The target is small ribosomal subunit protein uS9 from Actinomycetes: MERPVQTVGRRKEAVVRVRLVPGSGQFTLNGRTLEEYFPNKVHQQLVKAPLVTVERTESFDVHARLQGGGPSGQAGALRLAIARALVEVTAEDRPALKRAGFLTRDPRATERKKYGLKKARKAPQYSKR

The starting design is a 90-residue minibinder: GGEDEDEDDENISYIAVKLNIEKLDLFMDLMVELLLAIDIDVMVNWSPKRGDWVYIDVNKEDFEEYVVSFDEFKAKYGEELGMEAWYYNN

Predicted starting complex, target first:
């Protein structure tokens, strides 16, 4: 059995660990359903948005452990983690997820690229023991 | 497009971590604990195609601060996890 795609992410004091498993669209969030964990429908829509955007709402089950922050922070962190996990599964979904803004923590990160451009790509540094 | 800005985001620094893959779940649990203790936004990514490699993405401006915490983590848990790390400060 192949291990599922996993992401861990932190946003606004919330830390979320996601496993994305082939499935039928079920959410298990700290052992609860989506509606049980996020009664606020705005949060439910926010969390589902990456899956809706790439048209995979019934292709995966989302298992997540959420800690820290408040409900809005957790929903945002979960959305980001789901979006990143979808890219790990299918790289071709990345343009749509980026265009929707689901892959970035800070909308201004692109502007900072203009000032800090360098072309060093995966130049390894020495391993520490 | 012709620009691969998504994969080569130059405002993102990263750490490539090679570990004993049997310890992946332990690594992820311990990383959750680290991330709860710091005030830096970090993304940790793994998928089967990465094999033994886990990638940790951090905004360039936060990288040096994150590395301090990550090196302490590596000192504490690195031997148990079979862990080596390569640092790419963009």
């Amino acid at each position: 059995m192949e291990r599922p795609v996993q992401t861990v992410g932190r946003r606004k004091e919330a830390v979320v660990r996601v496993r994305l498993v082939p499935g039928s669209g079920q959410f298990t969030l700290n052992g609860r359903t989506l509606e049980e964990y996020f009664p606020n429908k705005v949060h439910q829509q926010l969390v589902k948005a990456p899956l809706v955007t790439v048209e995979r709402t019934e292709s995966f089950d989302v298992h997540a452990r959420l800690q820290g922050g408040g409900p809005s922070g957790q929903a945002g962190a979960l959305r980001l983690a789901i979006a990143r996990a979808l890219v790990e599964v299918t790289a071709e979904d990345r343009p749509a997820l980026k265009r929707a803004g689901f892959l970035t923590r800070d909308p201004r990160a692109t502007e900072r690229k203009k000032y800090g451009l360098k072309k060093a790509r995966k130049a390894p540094q020495y391993s520490k023991r | 497009g012709g620009e691969d800005e998504d994969e080569d985001d130059e405002n993102i620094s990263y750490i490539a971590v090679k570990l004993n893959i049997e310890k992946l779940d332990l690594f992820m649990d311990l990383m959750v604990e680290l991330l709860l203790a710091i005030d830096i936004d970090v993304m940790v990514n793994w998928s089967p195609k990465r094999g033994d490699w886990v990638y940790i993405d951090v905004n360039k401006e936060d990288f040096e601060e994150y590395v301090v915490s990550f090196d302490e983590f590596k000192a504490k848990y690195g031997e148990e996890l079979g862990m080596e790390a390569w640092y790419y400060n963009n």

The site centres on the target's strand from Gln6 to Arg11, which pairs backbone to backbone with the binder's second strand. On one side, the binder's first helix covers target Val8, Val15 and Arg17; on the other, the binder meets a target helix carrying Leu80, Arg84 and Glu88. All structures and binding outcomes here are model predictions, and experiments might show something different.

The first variant combines p.Asn11Asp, p.Asp57Gly and p.Lys74Met. In the starting design, Asn11 rests against target Lys113, Asp57 forms a salt bridge with target Arg84, and Lys74 grazes target Arg129. The combination is a poorer predicted binder and is set aside. The pose shifts: Asp11 meets target Arg112, Met74 brushes target Ala123, and Gly57 has no lasting partner. Glycine may loosen the binder's third strand, and binder Glu61 now lies near the like-charged target Asp106, but no single edit can be blamed.

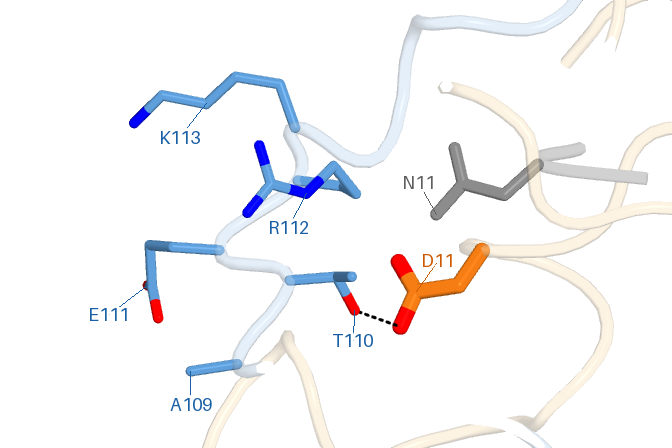
The p.Asn11Asp edit near target Arg112 and Lys113, with the old side chain gray, the new one orange and target residues blue. In every panel, a dashed line is a polar contact in that particular model; the text counts only contacts that most of the models share.

The edit p.Asp52Asn removes a charge from a loop residue with no stable target contact. Predicted binding is about the same, so the starting design remains the current lead. Although the pose moves, Asn52 finds no partner either.

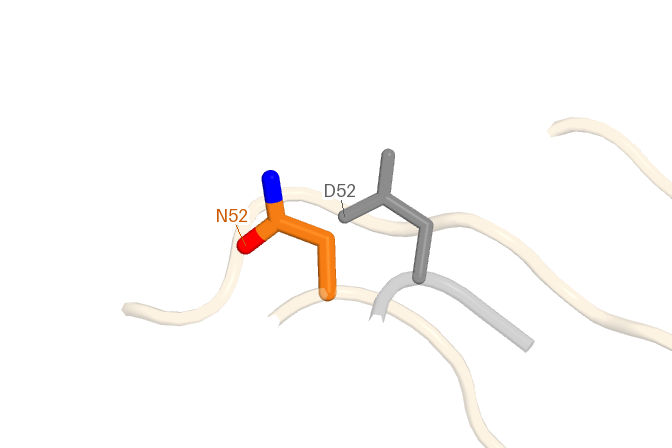
The p.Asp52Asn edit, with no target residue close enough to draw.

In the binder's acidic N-terminal loop, p.Asp8Glu lengthens a side chain that holds no steady contact. This variant is a comparable predicted binder and is not kept. Glu8 preserves the charge and stays unengaged in a shifted pose.

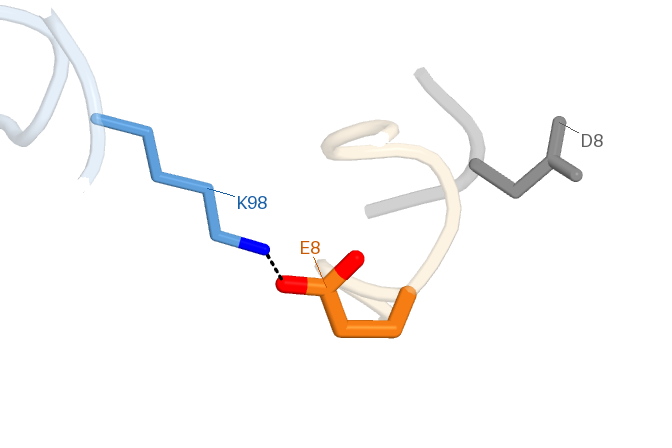
The p.Asp8Glu edit near target Lys98, with the old binder laid onto the new pose.

Just past the binder's second strand, p.Ser47Thr adds a methyl group to a loop residue that lies against target Glu88 and hydrogen-bonds to it. The variant is predicted to bind far more weakly and is dropped. Thr47 presses on target Val5 and Glu88, without the hydrogen bond, and the pose changes. A branched side chain may crowd this spot or distort the loop.

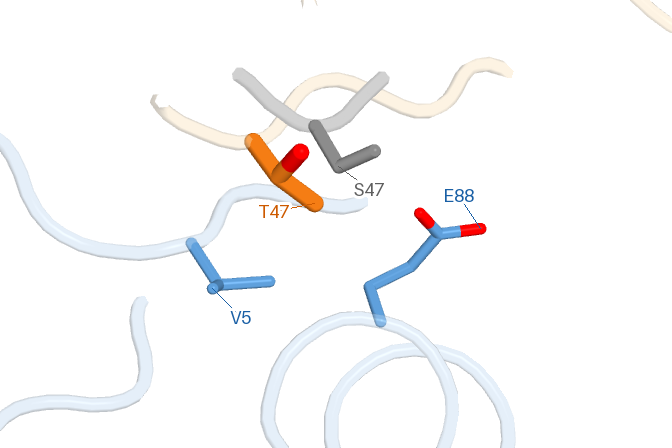
The p.Ser47Thr edit beside target Val5 and Glu88.

On the second strand itself, p.Asn45Arg replaces a short polar residue that also touches target Glu88. The result is a better predicted binder and becomes the current lead. Arg45 keeps that contact and adds a salt bridge to Glu88. As the pose adjusts, binder Met43 reaches target Thr7, while binder Asp57 loses its bridge to target Arg84. The longer side chain probably fits the target helix better, though reach and charge are not separated here.

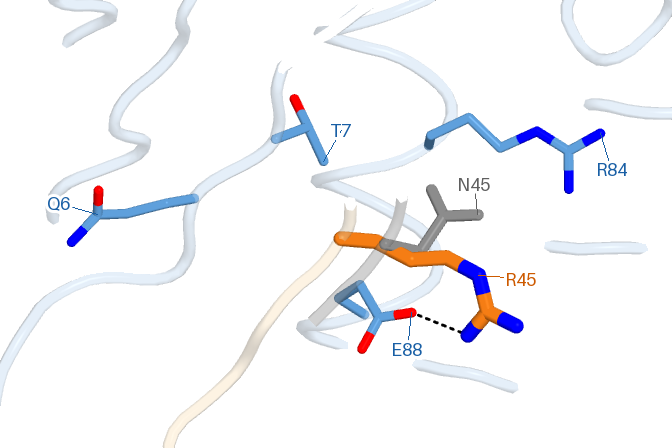
The p.Asn45Arg edit with target Gln6, Thr7, Arg84 and Glu88.

The next variant alters the first helix with p.Met28Tyr, p.Val32Met and p.Leu35Thr. Met28 lies on target Val8 and Arg17, Val32 on target Val8 and Val15, and Leu35 on target Val15 and Arg10, with a backbone hydrogen bond to the latter. This is a much poorer predicted binder, and the current lead stands. The complex has no reliable placement, so new contacts cannot be read. A rigid ring at 28 or a short polar residue at 35 could spoil the hydrophobic face, but the edits are not tested separately.

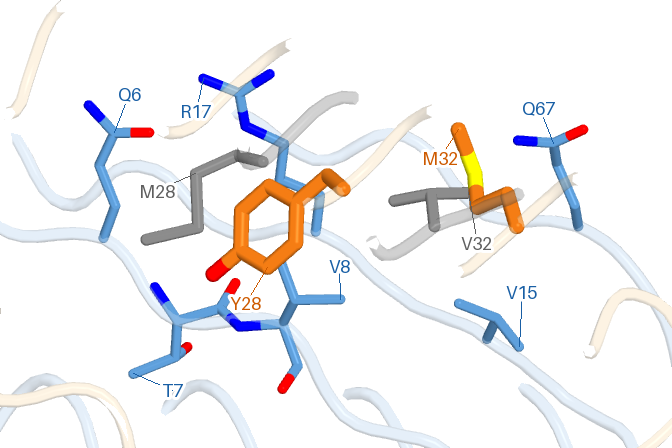
The p.Val32Met and p.Met28Tyr edits near target Val8, Val15 and Arg17, with the variant laid onto the earlier design's pose.

With p.Ser47Gly, the binder gives up the side chain that hydrogen-bonds to target Glu88. Predicted binding hardly changes, and serine stays. Gly47 only skims target Val5 and Glu88, while the pose shifts and binder Trp46 gains target Pro4. The hydrogen bond thus looks dispensable, which suggests that threonine's problem is its shape.

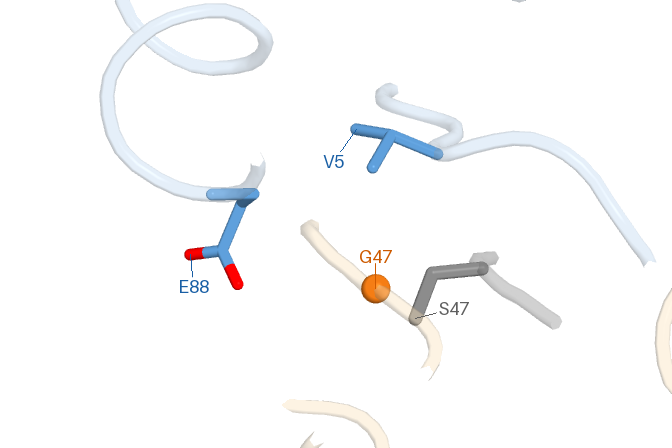
The p.Ser47Gly edit beside target Val5 and Glu88.

Another variant brings together p.Val32Ala, p.Ile38Val and p.Tyr66Phe. Val32 sits on target Val8 and Val15, Ile38 makes a backbone hydrogen bond to target Arg10, and Tyr66, in the second helix, has no steady target contact. It is predicted to bind more tightly, and all three edits pass into the current lead. Ala32 makes only glancing contact, Val38 keeps the hydrogen bond, and Phe66 remains off the interface. Binder Leu35 gains target Val8 and Gly9, and binder Leu36 gains a backbone hydrogen bond to Arg10. Smaller side chains may let the helix end settle closer, but the credit belongs to the set.

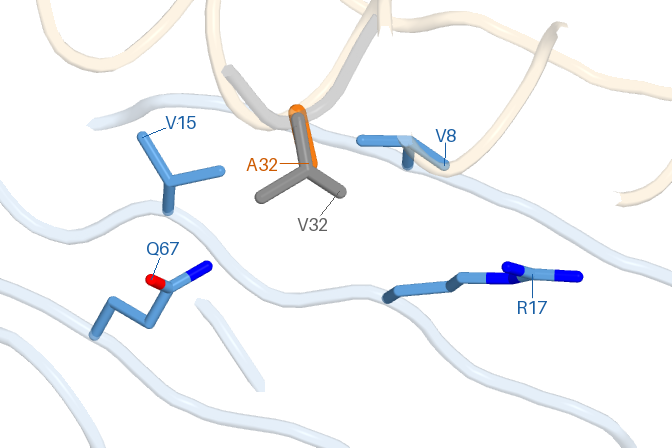
The p.Val32Ala edit facing target Val8, Val15, Arg17 and Gln67.

At the same helix position, p.Ala32Phe puts an aromatic ring where alanine just reaches target Val8, Val15 and Gln67. A better predicted binder results and takes over as the current lead. Phe32 spreads across target Val8, Val15, Val16, Arg17, Arg65, Leu66 and Gln67, and in the adjusted pose binder Glu33 forms a salt bridge with Arg65. The flat ring likely covers a stretch of sheet that alanine leaves open, including the nonpolar stems of long polar side chains.

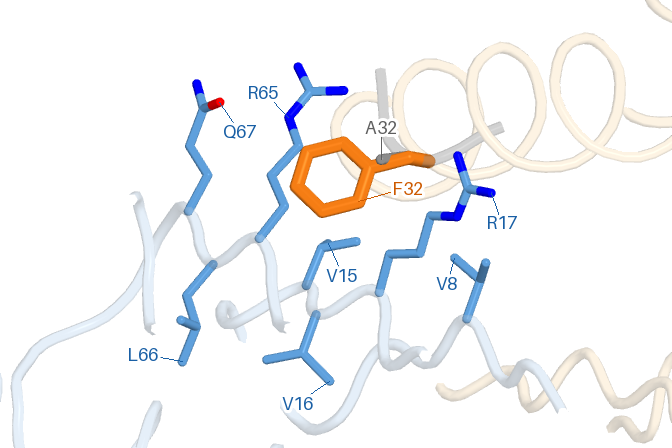
The p.Ala32Phe edit against target Val8, Val15 to Arg17, and Arg65 to Gln67.

On the binder's fourth strand, p.Tyr87Asn removes a ring that leans on target Tyr126. The variant is neither a better nor a poorer predicted binder, and is not adopted. Asn87 has no stable partner, and the shifted pose also loses the bridge from binder Asp8 to target Lys98. These peripheral contacts seem to contribute little.

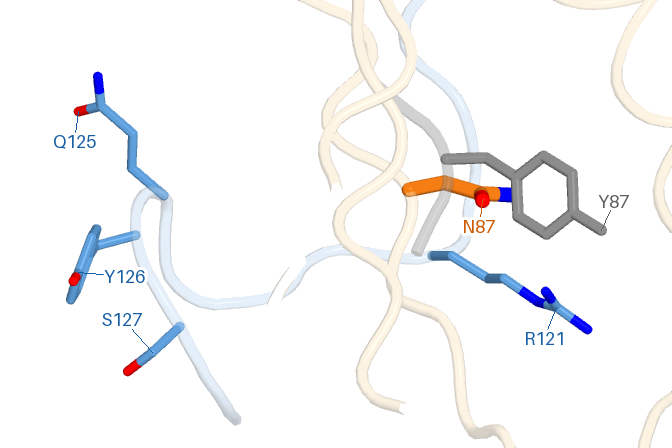
The p.Tyr87Asn edit near target Arg121, Gln125, Tyr126 and Ser127.

The edit p.Tyr87Glu trades that same contact with target Tyr126 for an acidic side chain. Predicted binding stays level, so tyrosine is retained. Glu87 hydrogen-bonds to target Ser127, including backbone to backbone, and forms a salt bridge with target Arg129. The target's C-terminal tail may be too mobile and exposed for these additions to pay off.

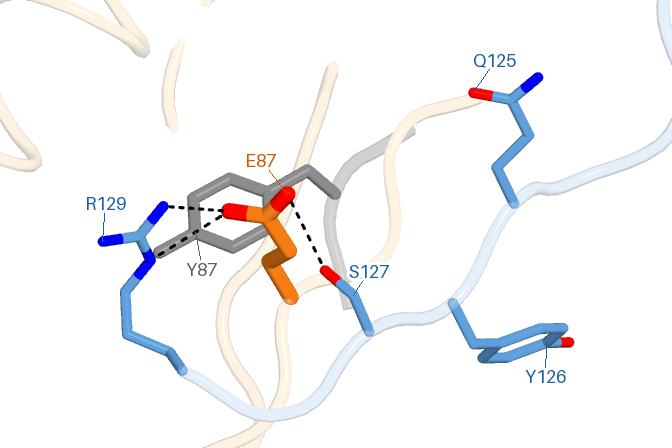
The p.Tyr87Glu edit near target Gln125, Tyr126, Ser127 and Arg129.

In the first strand, p.Ala16Leu enlarges a residue with no lasting hold on the target. The variant is predicted to bind about as tightly as the current lead, which stays. Leu16 also remains out of contact, so its extra nonpolar surface apparently adds nothing to the interface.

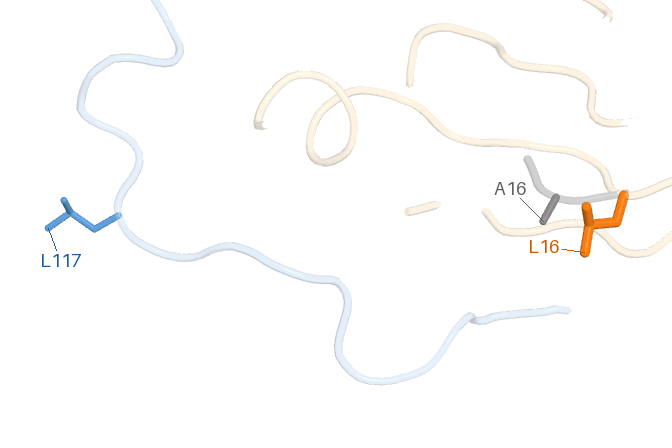
The p.Ala16Leu edit with target Leu117.

Returning to the N-terminal loop, p.Asn11His changes a residue that has no steady partner in the current lead. There is no real change in predicted binding, and the edit is left behind. His11 is similarly unattached.

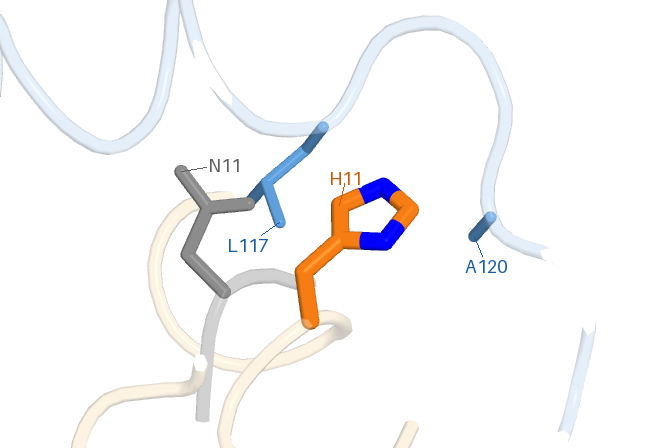
The p.Asn11His edit near target Leu117 and Ala120, with the old binder laid onto the new pose.

Next door, p.Glu10Gln neutralizes another residue now without a stable contact. This gives an equivalent predicted binder and is not carried forward. Gln10 picks up nothing, and the pose shifts, separating binder Pro48 from target Glu2 and binder Glu84 from target Lys128 at no evident cost.

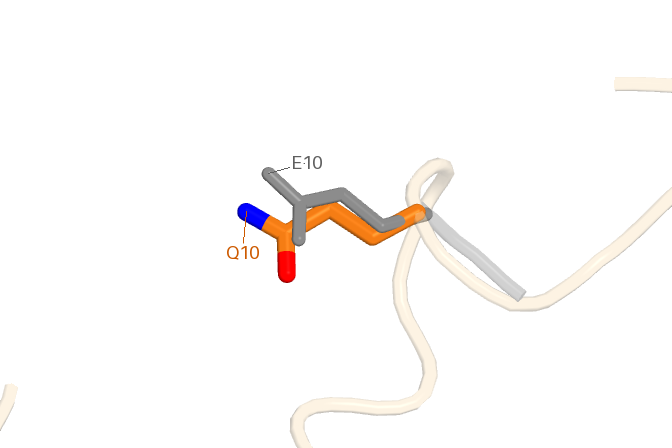
The p.Glu10Gln edit, with the old binder laid onto the new pose and no target residue near enough to draw.

The edit p.Arg45Met takes the charge from the residue that lies against target Glu88 and forms a salt bridge with it. Predicted binding is essentially unchanged, and arginine stays. Met45 contacts target Thr7, Arg84 and Glu88, and binder Asp57 regains its bridge to Arg84. These contacts may compensate for the lost pairing, suggesting that a long side chain matters more here than a positive one.

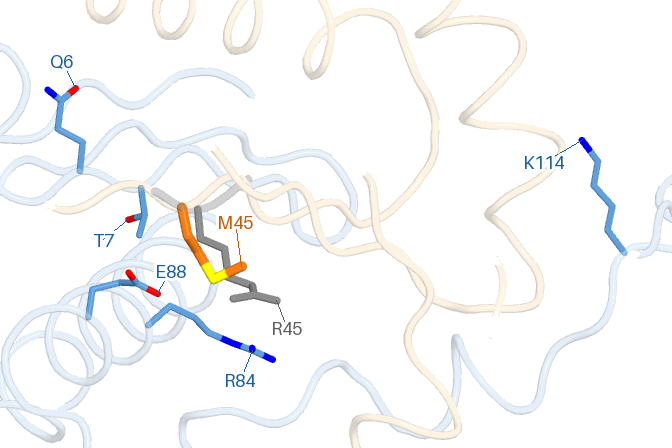
The p.Arg45Met edit with target Thr7, Arg84 and Glu88.

A further variant combines p.Glu10Pro, p.Phe32Val and p.Val38Ile. Glu10 is unengaged, Phe32 spans the target sheet from Val8 to Gln67, and Val38 hydrogen-bonds through its backbone to target Arg10. The variant is predicted to bind more weakly and is discarded. Pro10 has no steady contact and Ile38 keeps the hydrogen bond, but Val32 reaches only target Val8, Val15 and Arg17. In the altered pose, binder Glu33 loses target Arg65, and binder Leu35 loses target Val8 and Gly9. Removing the ring is a plausible cause, given its earlier benefit, though the other edits may contribute.

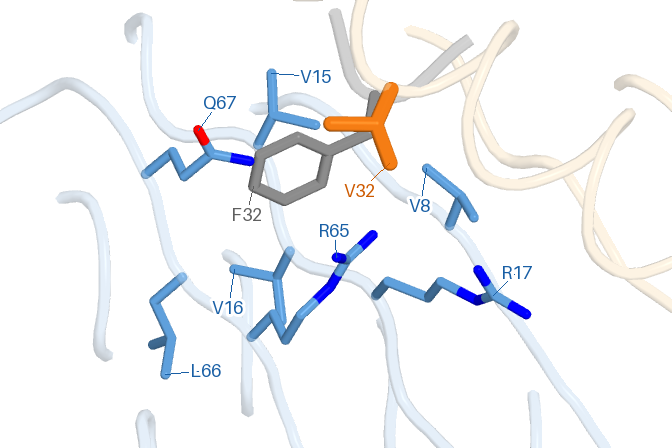
The p.Phe32Val edit facing target Val8, Val15 to Arg17, and Arg65 to Gln67.

In the second helix, p.Lys74Arg replaces a lysine that now touches target Arg129 and hydrogen-bonds to its backbone. The two designs are similar predicted binders, so the current lead holds. With a change of pose, Arg74 bonds instead to the backbone of target Pro124 and rests on target Tyr126, apparently swapping one loose hold on the tail for another.

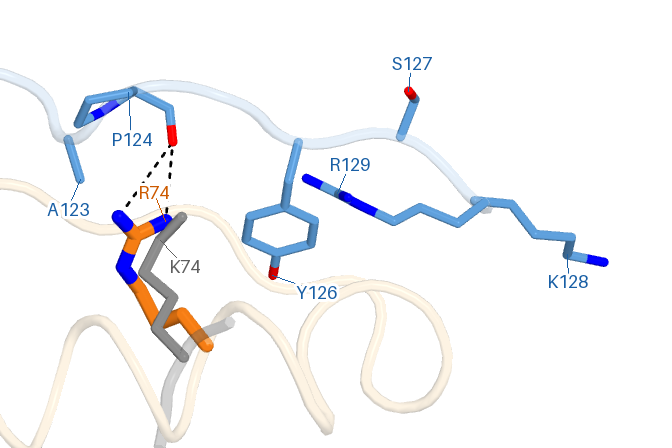
The p.Lys74Arg edit beside the target's tail, including Pro124, Tyr126 and Arg129.

The edits p.Glu10Tyr, p.Ala16Leu and p.Trp86Leu come together in another variant. Glu10 and Ala16 lack steady contacts, while Trp86, on the fourth strand, lies against target Tyr126. Predicted binding is much as before, and none is kept. Tyr10 meets target Leu117, Lys119 and Arg121, Leu86 touches target Tyr126 and Lys128, and Leu16 stays clear. Again, added contact with the target's C-terminal region brings no apparent net gain.

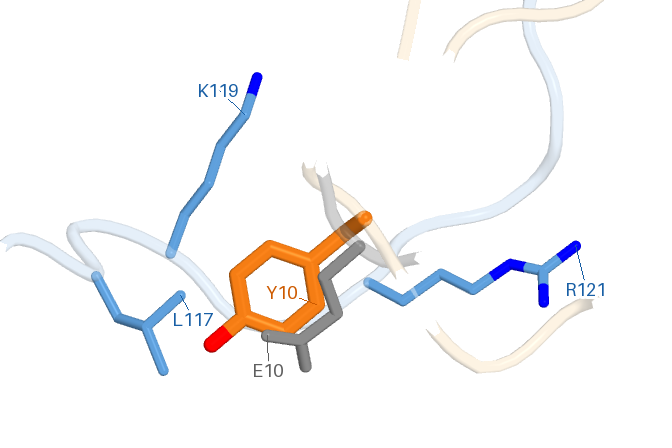
The p.Glu10Tyr edit near target Leu117, Lys119 and Arg121, with the old binder laid onto the new pose.

On the second strand, p.Met43Thr shortens a side chain that reaches target Thr7, Gly9, Leu80, Ala81 and Arg84. This is a poorer predicted binder, and methionine is retained. Thr43 touches only Arg84, and the pose shifts. Threonine is probably too short and polar to fill the space between the target's strand and helix.

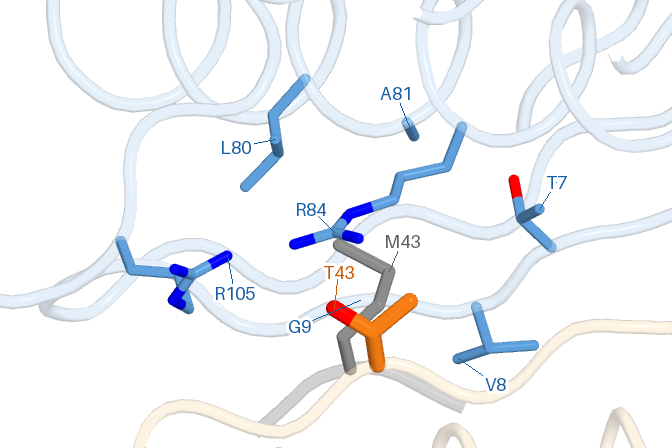
The p.Met43Thr edit with target Thr7, Gly9, Leu80, Ala81 and Arg84.

The best design overall is the lead established by p.Ala32Phe. Relative to the start, it carries p.Val32Phe, p.Ile38Val, p.Asn45Arg and p.Tyr66Phe, and it is predicted to bind far more tightly, with a confidently modelled interface.

Its sequence is: GGEDEDEDDENISYIAVKLNIEKLDLFMDLMFELLLAVDIDVMVRWSPKRGDWVYIDVNKEDFEEFVVSFDEFKAKYGEELGMEAWYYNN

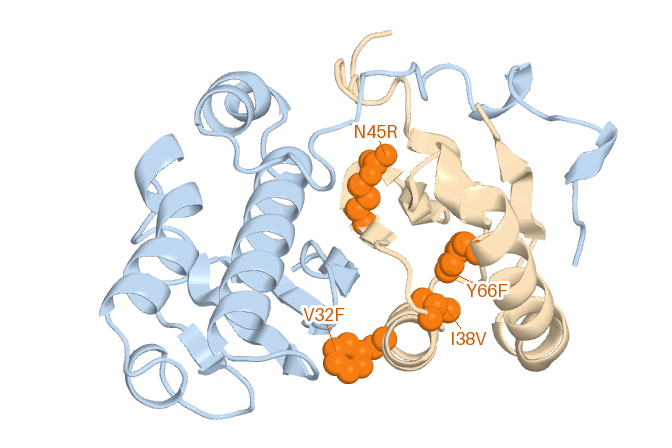
The whole final complex, with the target pale blue, the binder pale orange and side chains that differ from the start as orange spheres.

For this target, the predictions favor a paired strand with close packing on both sides. Binder Val42, Val44 and Trp46 bond to the backbone of target Arg10, Val8 and Gln6. On the helix side, binder position 43 favors a long nonpolar residue such as methionine, and 45 a long one, either arginine or methionine, reaching target Glu88. On the sheet side, binder position 32 favors phenylalanine, flanked by Met28, Leu35 and Leu36. Binder Asp25 and Asp29, Glu33, and Asp39 pair with target Arg17, Arg65 and Arg10 respectively, although none is tested by an edit. Binder Val38 and Phe66 are supported only as part of a combination.

The predictions argue for keeping binder position 47 small and unbranched, and against threonine there or at 43. They also disfavor changing positions 28, 32 and 35 together to tyrosine, methionine and threonine. Edits to the binder's N-terminal loop and extra contacts with the target's tail show no predicted benefit, so the better prospects appear to lie in side chains that fill the space beside the paired strand.